Researcher: The target is an HNH endonuclease signature motif protein from Alphaproteobacteria: MTSSQSSRRREVEYEGERYLVRDNGAVFRRNKHRQKRRPLDADWTFGRKTPTTGYMLIAGVPVHRIVCTAFAGPPPVSTHIVDHIDTNRSNNRPDNLRWLSRLENVLLNPISVRRIILVYGSLDAFLKIRRRSRARRPTQTFPGCGPCPRKRRLCRARGC

The starting minibinder is: QDDYDDYYGPDPKDYPPQYRAFLELFKYLPDKYPPYSKEFKEFFEKYQKDLEEELKNGGPEPSPLYREFFRMFKEFVLRLIRSQ

Computed backbone of the complex, before any changes:
């Protein structure tokens, strides 16, 4: 079902570059129209591993975002991030990748979940407060009047 | 949009702090908490000592057991969020 359905490769445009993408996580950046071949063009690669994060990059572009876009489509919202399901940041096979919202990504970190439970009593309590704060959208009259005290880390809306 | 989050560290050698946080979470979750997967709870109860020993003796790379435990945790949390 998977590999025979053209999962061998897909073509995608990502941030102004065109790529071929294999279902093993390799990418092939196409040469730009009417320009000389760049050193990383027209060559299959898994990218270069970033020592500090473990992410694979091609010319500064995260391979996991290219592969996820090619096989799962563009992110639902531009702030979505790619999750490596097996926690291995070098494994960019598309069946190991999924788009997560920023909130989902934070809540998959048990350190963050522990802090949320300590502060709010439960994840449910936190999620209720967050939904109410975002639904109201802060007015200009009360800066930071939202009920969420962890605005920079867990909430996309500005709290100031 | 790039990489995210500095609390569990930027590379695999920092996974023990996330694992320690897992153990603490189970102390605070009520037994009857509905989003808490039965499969996940049974897995944790079965392998808790093995996971704790890996934390003490762990090298720079997480074991398959730890990776599976973390994968199951992520599925549990996603089910909770998405059921809201």
């Amino acid at each position: 079902m998977t590999s025979s359905q053209s999962s061998r490769r897909r073509e995608v445009e990502y941030e102004g570059e065109r790529y071929l993408v294999r279902d093993n996580g390799a990418v092939f950046r196409r040469n730009k129209h009417r320009q000389k071949r760049r050193p990383l063009d027209a060559d299959w690669t898994f990218g270069r591993k970033t020592p500090t994060t473990g992410y694979m990059l091609i010319a500064g572009v995260p391979v996991h975002r290219i592969v996820c876009t090619a096989f799962a489509g563009p992110p639902p919202v531009s702030t979505h991030i790619v999750d490596h399901i097996d926690t291995n940041r070098s494994n960019n096979r598309p069946d190991n990748l999924r788009w997560l919202s920023r909130l989902e990504n934070v809540l998959l970190n048990p350190i963050s979940v522990r802090r949320i439970i300590l502060v709010y009593g439960s994840l449910d309590a936190f999620l209720k407060i967050r939904r109410r704060s975002r639904a109201r959208r802060p007015t200009q009259t009360f800066p930071g009047c939202g009920p969420c005290p962890r605005k920079r880390r867990l909430c996309r809306a500005r709290g100031c | 949009q790039d990489d995210y989050d500095d609390y569990y560290g930027p590379d695999p050698k920092d996974y023990p702090p996330q694992y320690r946080a897992f153990l603490e979470l189970f102390k605070y979750l009520p037994d009857k908490y509905p989003p808490y997967s039965k499969e996940f709870k049974e897995f944790f109860e079965k392998y808790q000592k093995d996971l704790e020993e890996e934390l003490k003796n762990g090298g720079p790379e997480p074991s398959p057991l730890y990776r599976e435990f973390f994968r199951m945790f992520k599925e549990f949390v996603l089910r909770l969020i998405r059921s809201q």

How does it sit?

Modeller: The binder's first helix covers target Pro110, Ile111, Val113 and Arg114. Its third helix lies along target Leu107 and Leu108, with salt bridges to Asp83, Arg98 and Glu104, while its opening loop reaches target Arg89. All structures and binding outcomes here are computed predictions, not measurements.

Researcher: Take Y8E, Y15S and K74Y. Binder Tyr8 touches target Arg89 and Asn109, Tyr15 has no lasting contact, and Lys74 meets target Asp83, His84 and Leu108. What do they do to predicted affinity?

Modeller: They lower it. No reliable pose emerges, so the new contacts are unknown. Losing the lysine's salt bridge to Asp83 may matter, but the substitutions cannot be separated.

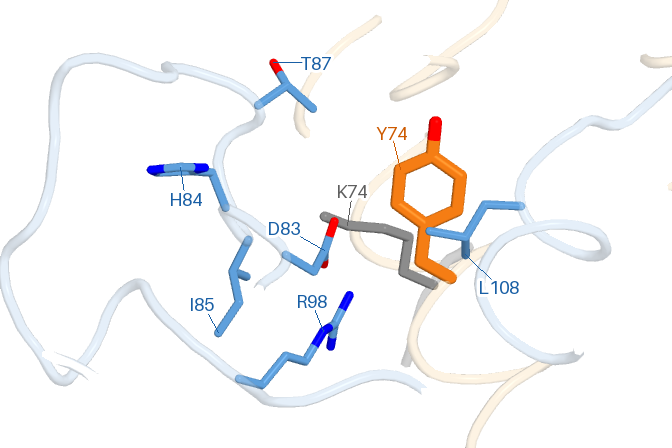
K74Y near target Asp83, His84 and Arg98, with the old side chain gray, the new one orange and target residues blue. These views use one predicted model apiece and draw its polar contacts as dashes; a bond that most other predictions lack is treated as absent in the text.

Researcher: Next, Q1N and F22M. Binder Gln1 has no stable contact, and Phe22 rests on target Pro110. Does this variant retain, exceed or fall short of the starting design's predicted binding?

Modeller: It far exceeds it and becomes the incumbent, the design to beat. Asn1 stays free and Met22 keeps Pro110. The binder repositions: its Tyr28 reaches target Ile117, and its Tyr33 and Arg67 hydrogen-bond to target Asp124 and Thr87 respectively. Flexible methionine may permit closer seating, though neither substitution appears alone.

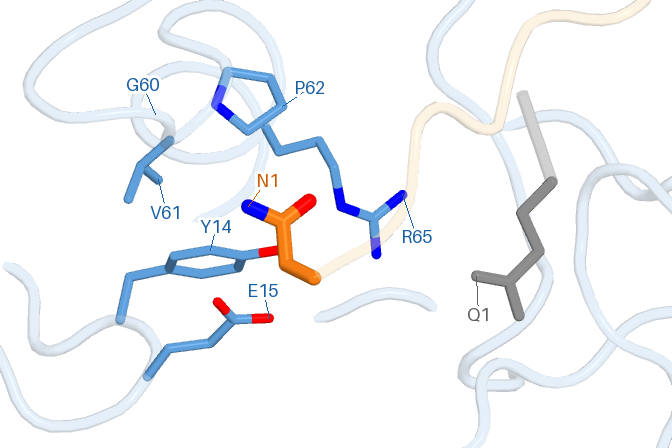
Q1N, with the old binder overlaid on the new pose, near target Tyr14, Glu15 and Arg65.

Researcher: Binder Gly9 grazes target Arg89, and Phe73 lies against target Pro110 and Val113. True or false: G9L with F73Y weakens predicted binding.

Modeller: False; it barely shifts, so the incumbent stays. Leu9's backbone hydrogen-bonds to Arg89. Tyr73 sits on target Leu108 and Pro110 and bonds to Leu107's backbone. Keeping an aromatic ring probably preserves the fit.

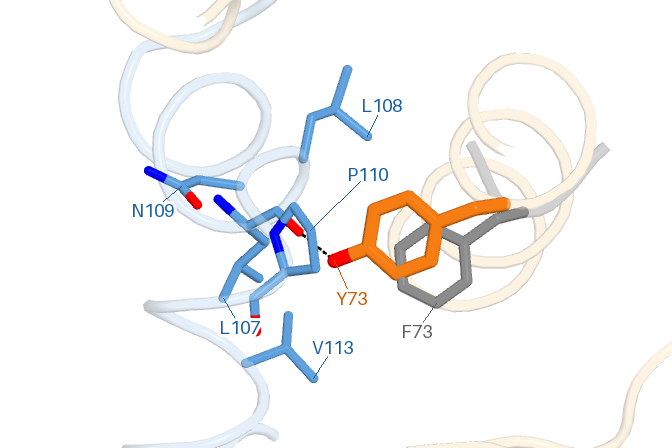
F73Y beside target Leu107, Leu108, Pro110 and Val113.

Researcher: Binder Asn1 is free, Tyr7 brushes target Tyr55 and Arg89, and Glu75 pairs with target Arg98. Do N1Q, Y7P and E75S leave the target more firmly bound?

Modeller: No, about as firmly in the prediction, and they are set aside. Gln1 stays free, Ser75 loses the salt bridge, and Pro7 meets target Leu108 and Asn109. A new bridge from binder Asp6 to Arg89 may compensate.

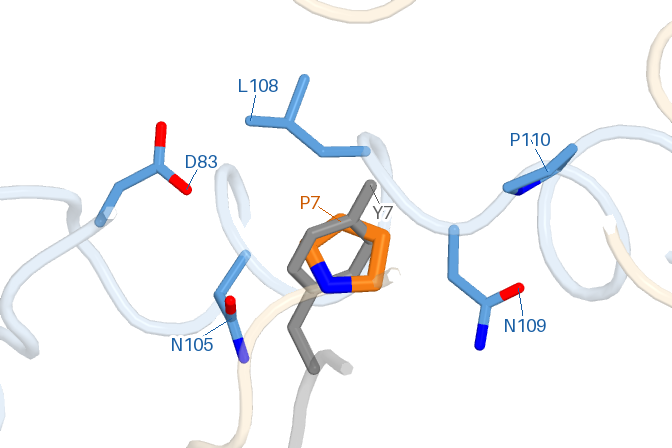
Y7P beside target Asn105, Leu108 and Asn109.

Researcher: Binder Gln18 touches target Pro110 and Ile111, while Leu78 touches target Arg98, Leu100 and Glu104. Do Q18K and L78H tend to improve or spoil binding?

Modeller: Neither, it seems from the prediction, so the incumbent stands. Lys18 keeps both contacts. His78 hydrogen-bonds to Arg98 but leaves Leu100 and Glu104, perhaps an even trade of packing for polar contact.

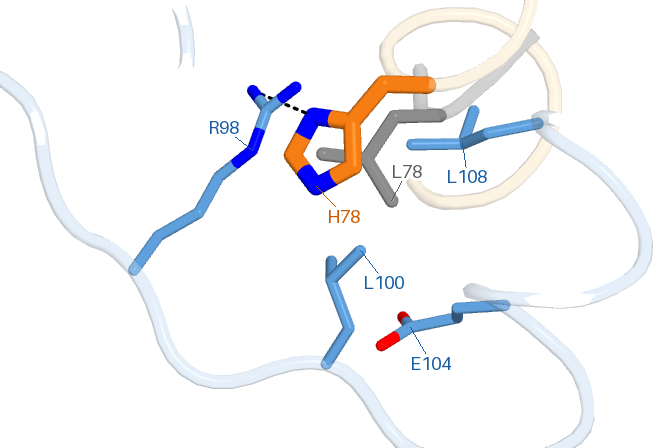
L78H among target Arg98, Leu100, Glu104 and Leu108.

Researcher: Binder Asp5 skims target Tyr55 and nearby residues, and Phe73 covers target Pro110 and Val113. Tell me what D5G with F73A does to affinity.

Modeller: It lowers predicted affinity sharply, and the pair is dropped. Gly5 only grazes target Asn105, Ala73 loses steady contact, and binder Tyr28 leaves target Ile117. Replacing a ring with a methyl group probably leaves a gap in the hydrophobic interface.

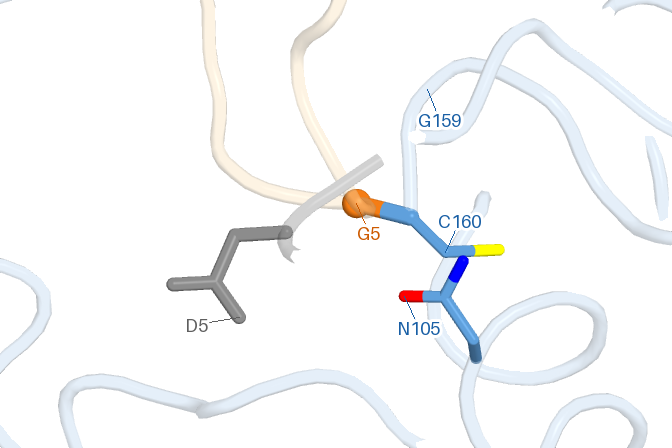
D5G, with the old binder overlaid on the new pose, near target Asn105, Gly159 and Cys160.

Researcher: Consider Y8F and L78R. Binder Tyr8 now only brushes target Arg89, and Leu78 contacts target Arg98, Leu100 and Glu104. How does this variant compare with the incumbent?

Modeller: Its predicted binding falls short. Phe8 has no lasting contact, and Arg78 puts positive charge beside Arg98. Repulsion could explain the shifted pose, which breaks binder Glu75's bridge to Arg98 and binder Tyr33's bond to target Asp124.

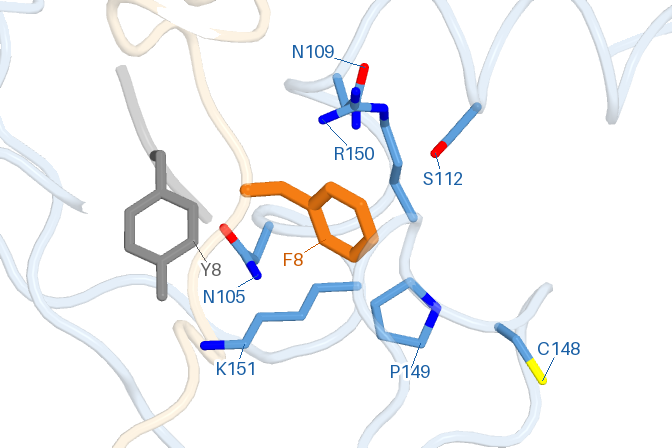
Y8F, with the old binder overlaid on the new pose, near target Asn105, Asn109 and Ser112.

Researcher: Binder Ala21 sits on target Pro110 and Ile111, Lys32 grazes target Asp124, and Val77 meets target Leu107 and Leu108. True or false: A21T, K32Q and V77I weaken binding.

Modeller: False, predicted binding strengthens, and this becomes the incumbent. Thr21 extends its contacts to target Arg114, Ile77 keeps both leucines, and Gln32 is free. Binder Leu78 gains Leu108, although binder Tyr28 and Phe73 lose target Ile117 and Val113 respectively. Slightly larger side chains may fill the interface better, but the credit belongs to the set.

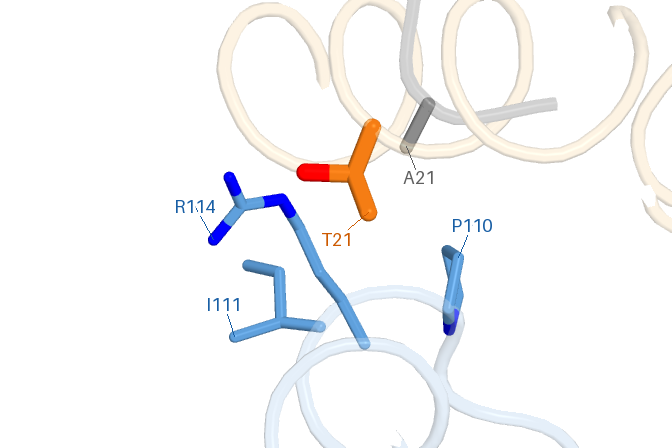
A21T beside target Pro110, Ile111 and Arg114.

Researcher: Binder Asp6 skims target Asn105, Tyr33 hydrogen-bonds to target Asp124's side chain and backbone, and Glu45 is free. Do D6N, Y33F and E45D give a firmer hold?

Modeller: No, a looser one is predicted, so they are discarded. Asn6 and Asp45 make no stable contact. Phe33 moves onto target Val113 and Ile117, and binder Lys74 loses a bond to target Ile85. The missing hydroxyl is a plausible cause, since phenylalanine cannot replace its hydrogen bonding.

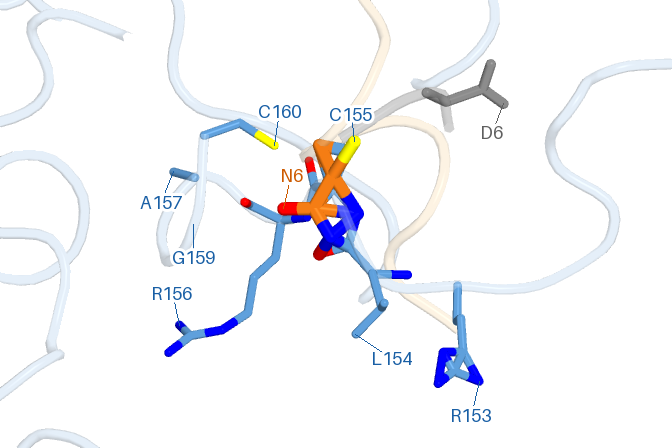
D6N, with the old binder overlaid on the new pose, near target Arg153, Cys155 and Arg156.

Researcher: Now D6N, Y8D and L25V. Binder Asp6 and Tyr8 lightly touch target Asn105 and Arg89 respectively, and Leu25 spans target Pro110, Val113 and Arg114. Is binding improved or spoiled?

Modeller: Badly spoiled, by prediction, and the incumbent stays. Asn6 meets target Ile81. Asp8 hydrogen-bonds to target Tyr55, His84 and Arg89, but approaches the like-charged target Asp83. Shorter Val25 loses Pro110. Repulsion and lost packing may outweigh the added bonds.

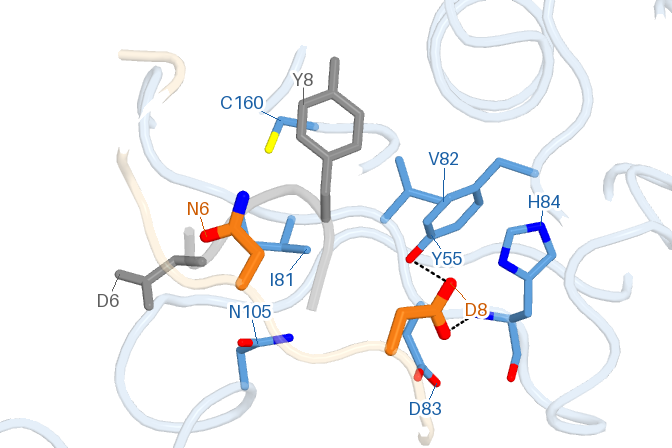
Y8D and D6N, with the old binder overlaid on the new pose, near target Tyr55, Ile81, Asp83 and His84.

Researcher: Binder Asp5 is now free, Gln18 touches target Pro110, and Glu75 pairs with target Arg98. What do D5N, Q18F and E75N do to affinity?

Modeller: They lower it in the prediction and are dropped. Asn5's backbone bonds to target Arg89, Phe18 adds target Asn109, and Asn75 holds Arg98 with only a hydrogen bond. Binder Phe70 leaves Pro110. That may matter more than the salt bridge, whose loss was tolerated in the E75S variant.

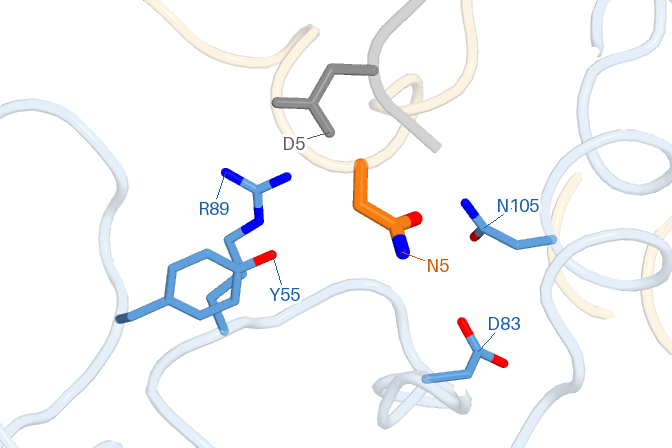
D5N, with the old binder overlaid on the new pose, near target Tyr55, Arg89 and Asn105.

Researcher: Binder Tyr4 is free, Tyr28 grazes target Ile117, and Phe70 rests on target Thr87 and Pro110. Do Y4F, Y28F and F70L retain, exceed or fall short of the incumbent's binding?

Modeller: They are predicted to retain it, which leaves the incumbent in place. Phe4 brushes target Val106, Phe28 settles on Ile117, and Leu70 keeps both partners. Position 70 apparently accepts a large hydrophobic side chain without a ring.

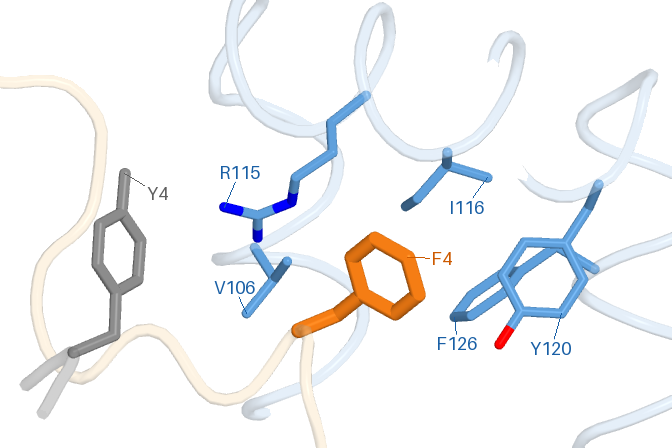
Y4F, with the old binder overlaid on the new pose, near target Val106, Ile116 and Phe126.

Researcher: Binder Tyr8 skims target Arg89, Arg67 hydrogen-bonds to target Thr87, and Leu80 contacts target Leu123. True or false: Y8N, R67Q and L80V weaken binding.

Modeller: False; predicted binding hardly moves, and the incumbent remains. Asn8 brushes target Tyr55, Gln67 and Val80 only graze the old partners, and binder Gln84 loses a bond to target Arg131. These peripheral contacts may contribute little.

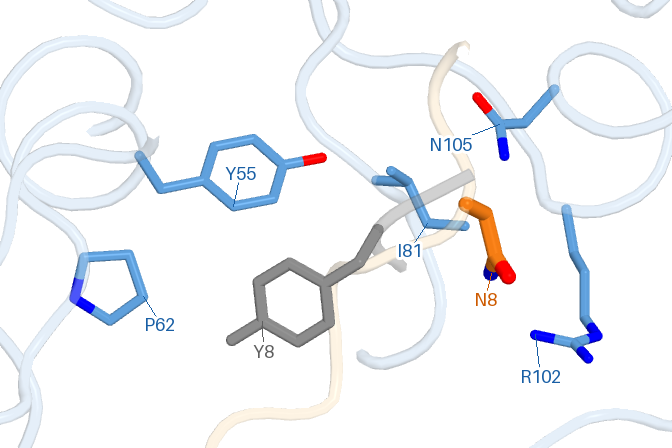
Y8N near target Tyr55, Ile81 and Asn105.

Researcher: Binder Tyr8 brushes target Arg89, Thr21 contacts target Pro110, Ile111 and Arg114, and Phe73 covers target Leu108 and Pro110. With Y8H, T21S and F73I, is the target held more firmly?

Modeller: No, far less firmly in the model, so the variant is rejected. His8 and Ile73 lack steady contacts, and Ser21 keeps only Pro110. Binder Gln18, Leu25 and Tyr33 also lose contacts. Together with the F73A variant, this suggests that position 73 needs a ring's reach, although both variants carry other substitutions.

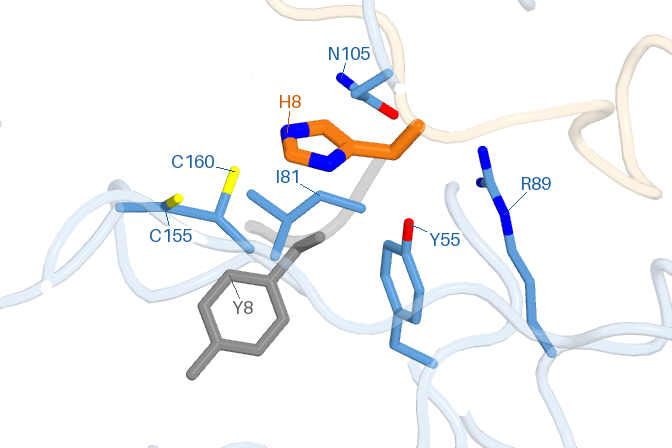
Y8H, with the old binder overlaid on the new pose, near target Tyr55, Arg89 and Asn105.

Researcher: Binder Gln18 touches target Pro110, Tyr33 bonds to target Asp124, and Glu75 pairs with target Arg98. Do Q18E, Y33F and E75L help or harm binding?

Modeller: They harm predicted binding and are not kept. Glu18 adds target Ile111, Leu75 loses contact, and Phe33 trades Asp124 for target Val113, Ile117 and Leu123. Both Y33F variants fare worse, suggesting that extra hydrophobic contact does not replace this polar anchor.

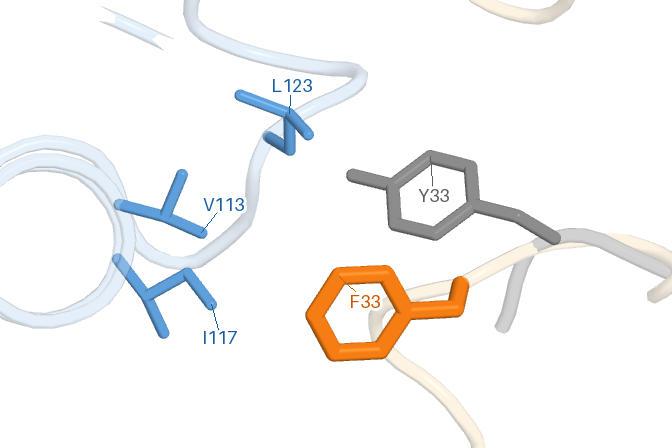
Y33F beside target Val113, Ile117 and Leu123.

Researcher: Binder Gly9's backbone bonds to target Arg89, Gln18 touches target Pro110, and Glu24 pairs with target Arg114. Tell me what G9W, Q18F and E24W do to affinity.

Modeller: They lower predicted affinity. Trp9 only grazes Arg89, Phe18 keeps Pro110, and Trp24 lies against Arg114 and target Ile117 with no salt bridge. The added bulk probably fails to repay the lost polar contacts.

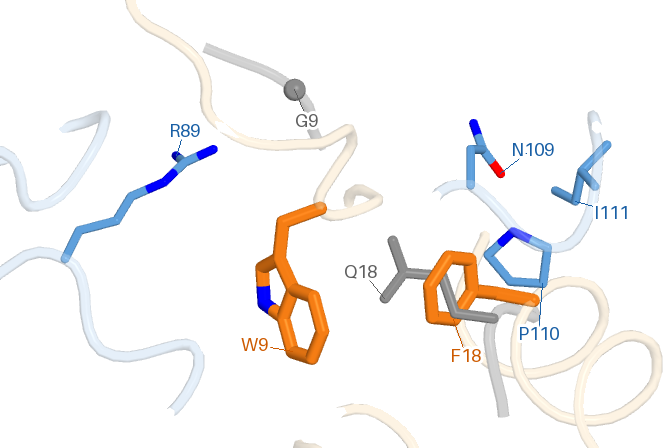
Q18F and G9W near target Arg89, Asn109, Pro110 and Ile111.

Researcher: Which design is best overall?

Modeller: The one carrying Q1N, F22M, A21T, K32Q and V77I, with a confidently modelled interface and predicted binding far above the start: NDDYDDYYGPDPKDYPPQYRTMLELFKYLPDQYPPYSKEFKEFFEKYQKDLEEELKNGGPEPSPLYREFFRMFKEFILRLIRSQ

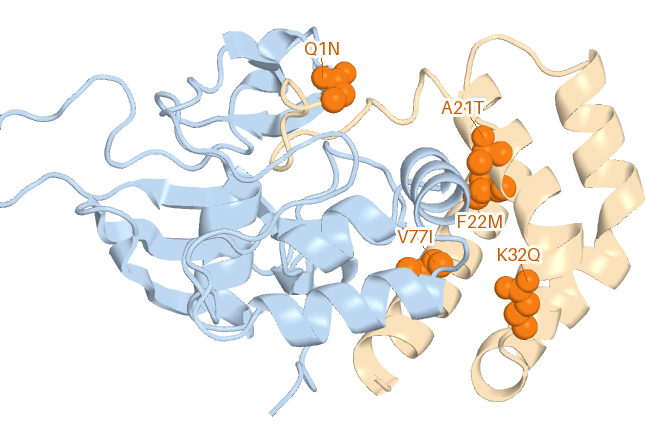
The final complex, with the target pale blue, the binder pale orange and side chains that differ from the start as orange spheres.

Researcher: What does this target want from a binder?

Modeller: The predictions favor close packing over target Leu107, Leu108, Pro110 and their neighbors. On the binder, that means an aromatic ring at 73, leucine or phenylalanine at 70, and Thr21, Met22, Leu25, Ile77 and Leu78, with histidine tolerated at 78. Around that core, they favor binder Tyr33 bonding to target Asp124, and binder Lys74 and Glu24 pairing with target Asp83 and Arg114 respectively. Binder positions 67 and 80 look more forgiving.

They disfavor shrinking binder positions 21, 25 or 73, removing Tyr33's hydroxyl, and placing phenylalanine at 18, an acid at 8 or arginine at 78 beside target Arg98. Because every variant combines substitutions, each of these preferences remains an inference.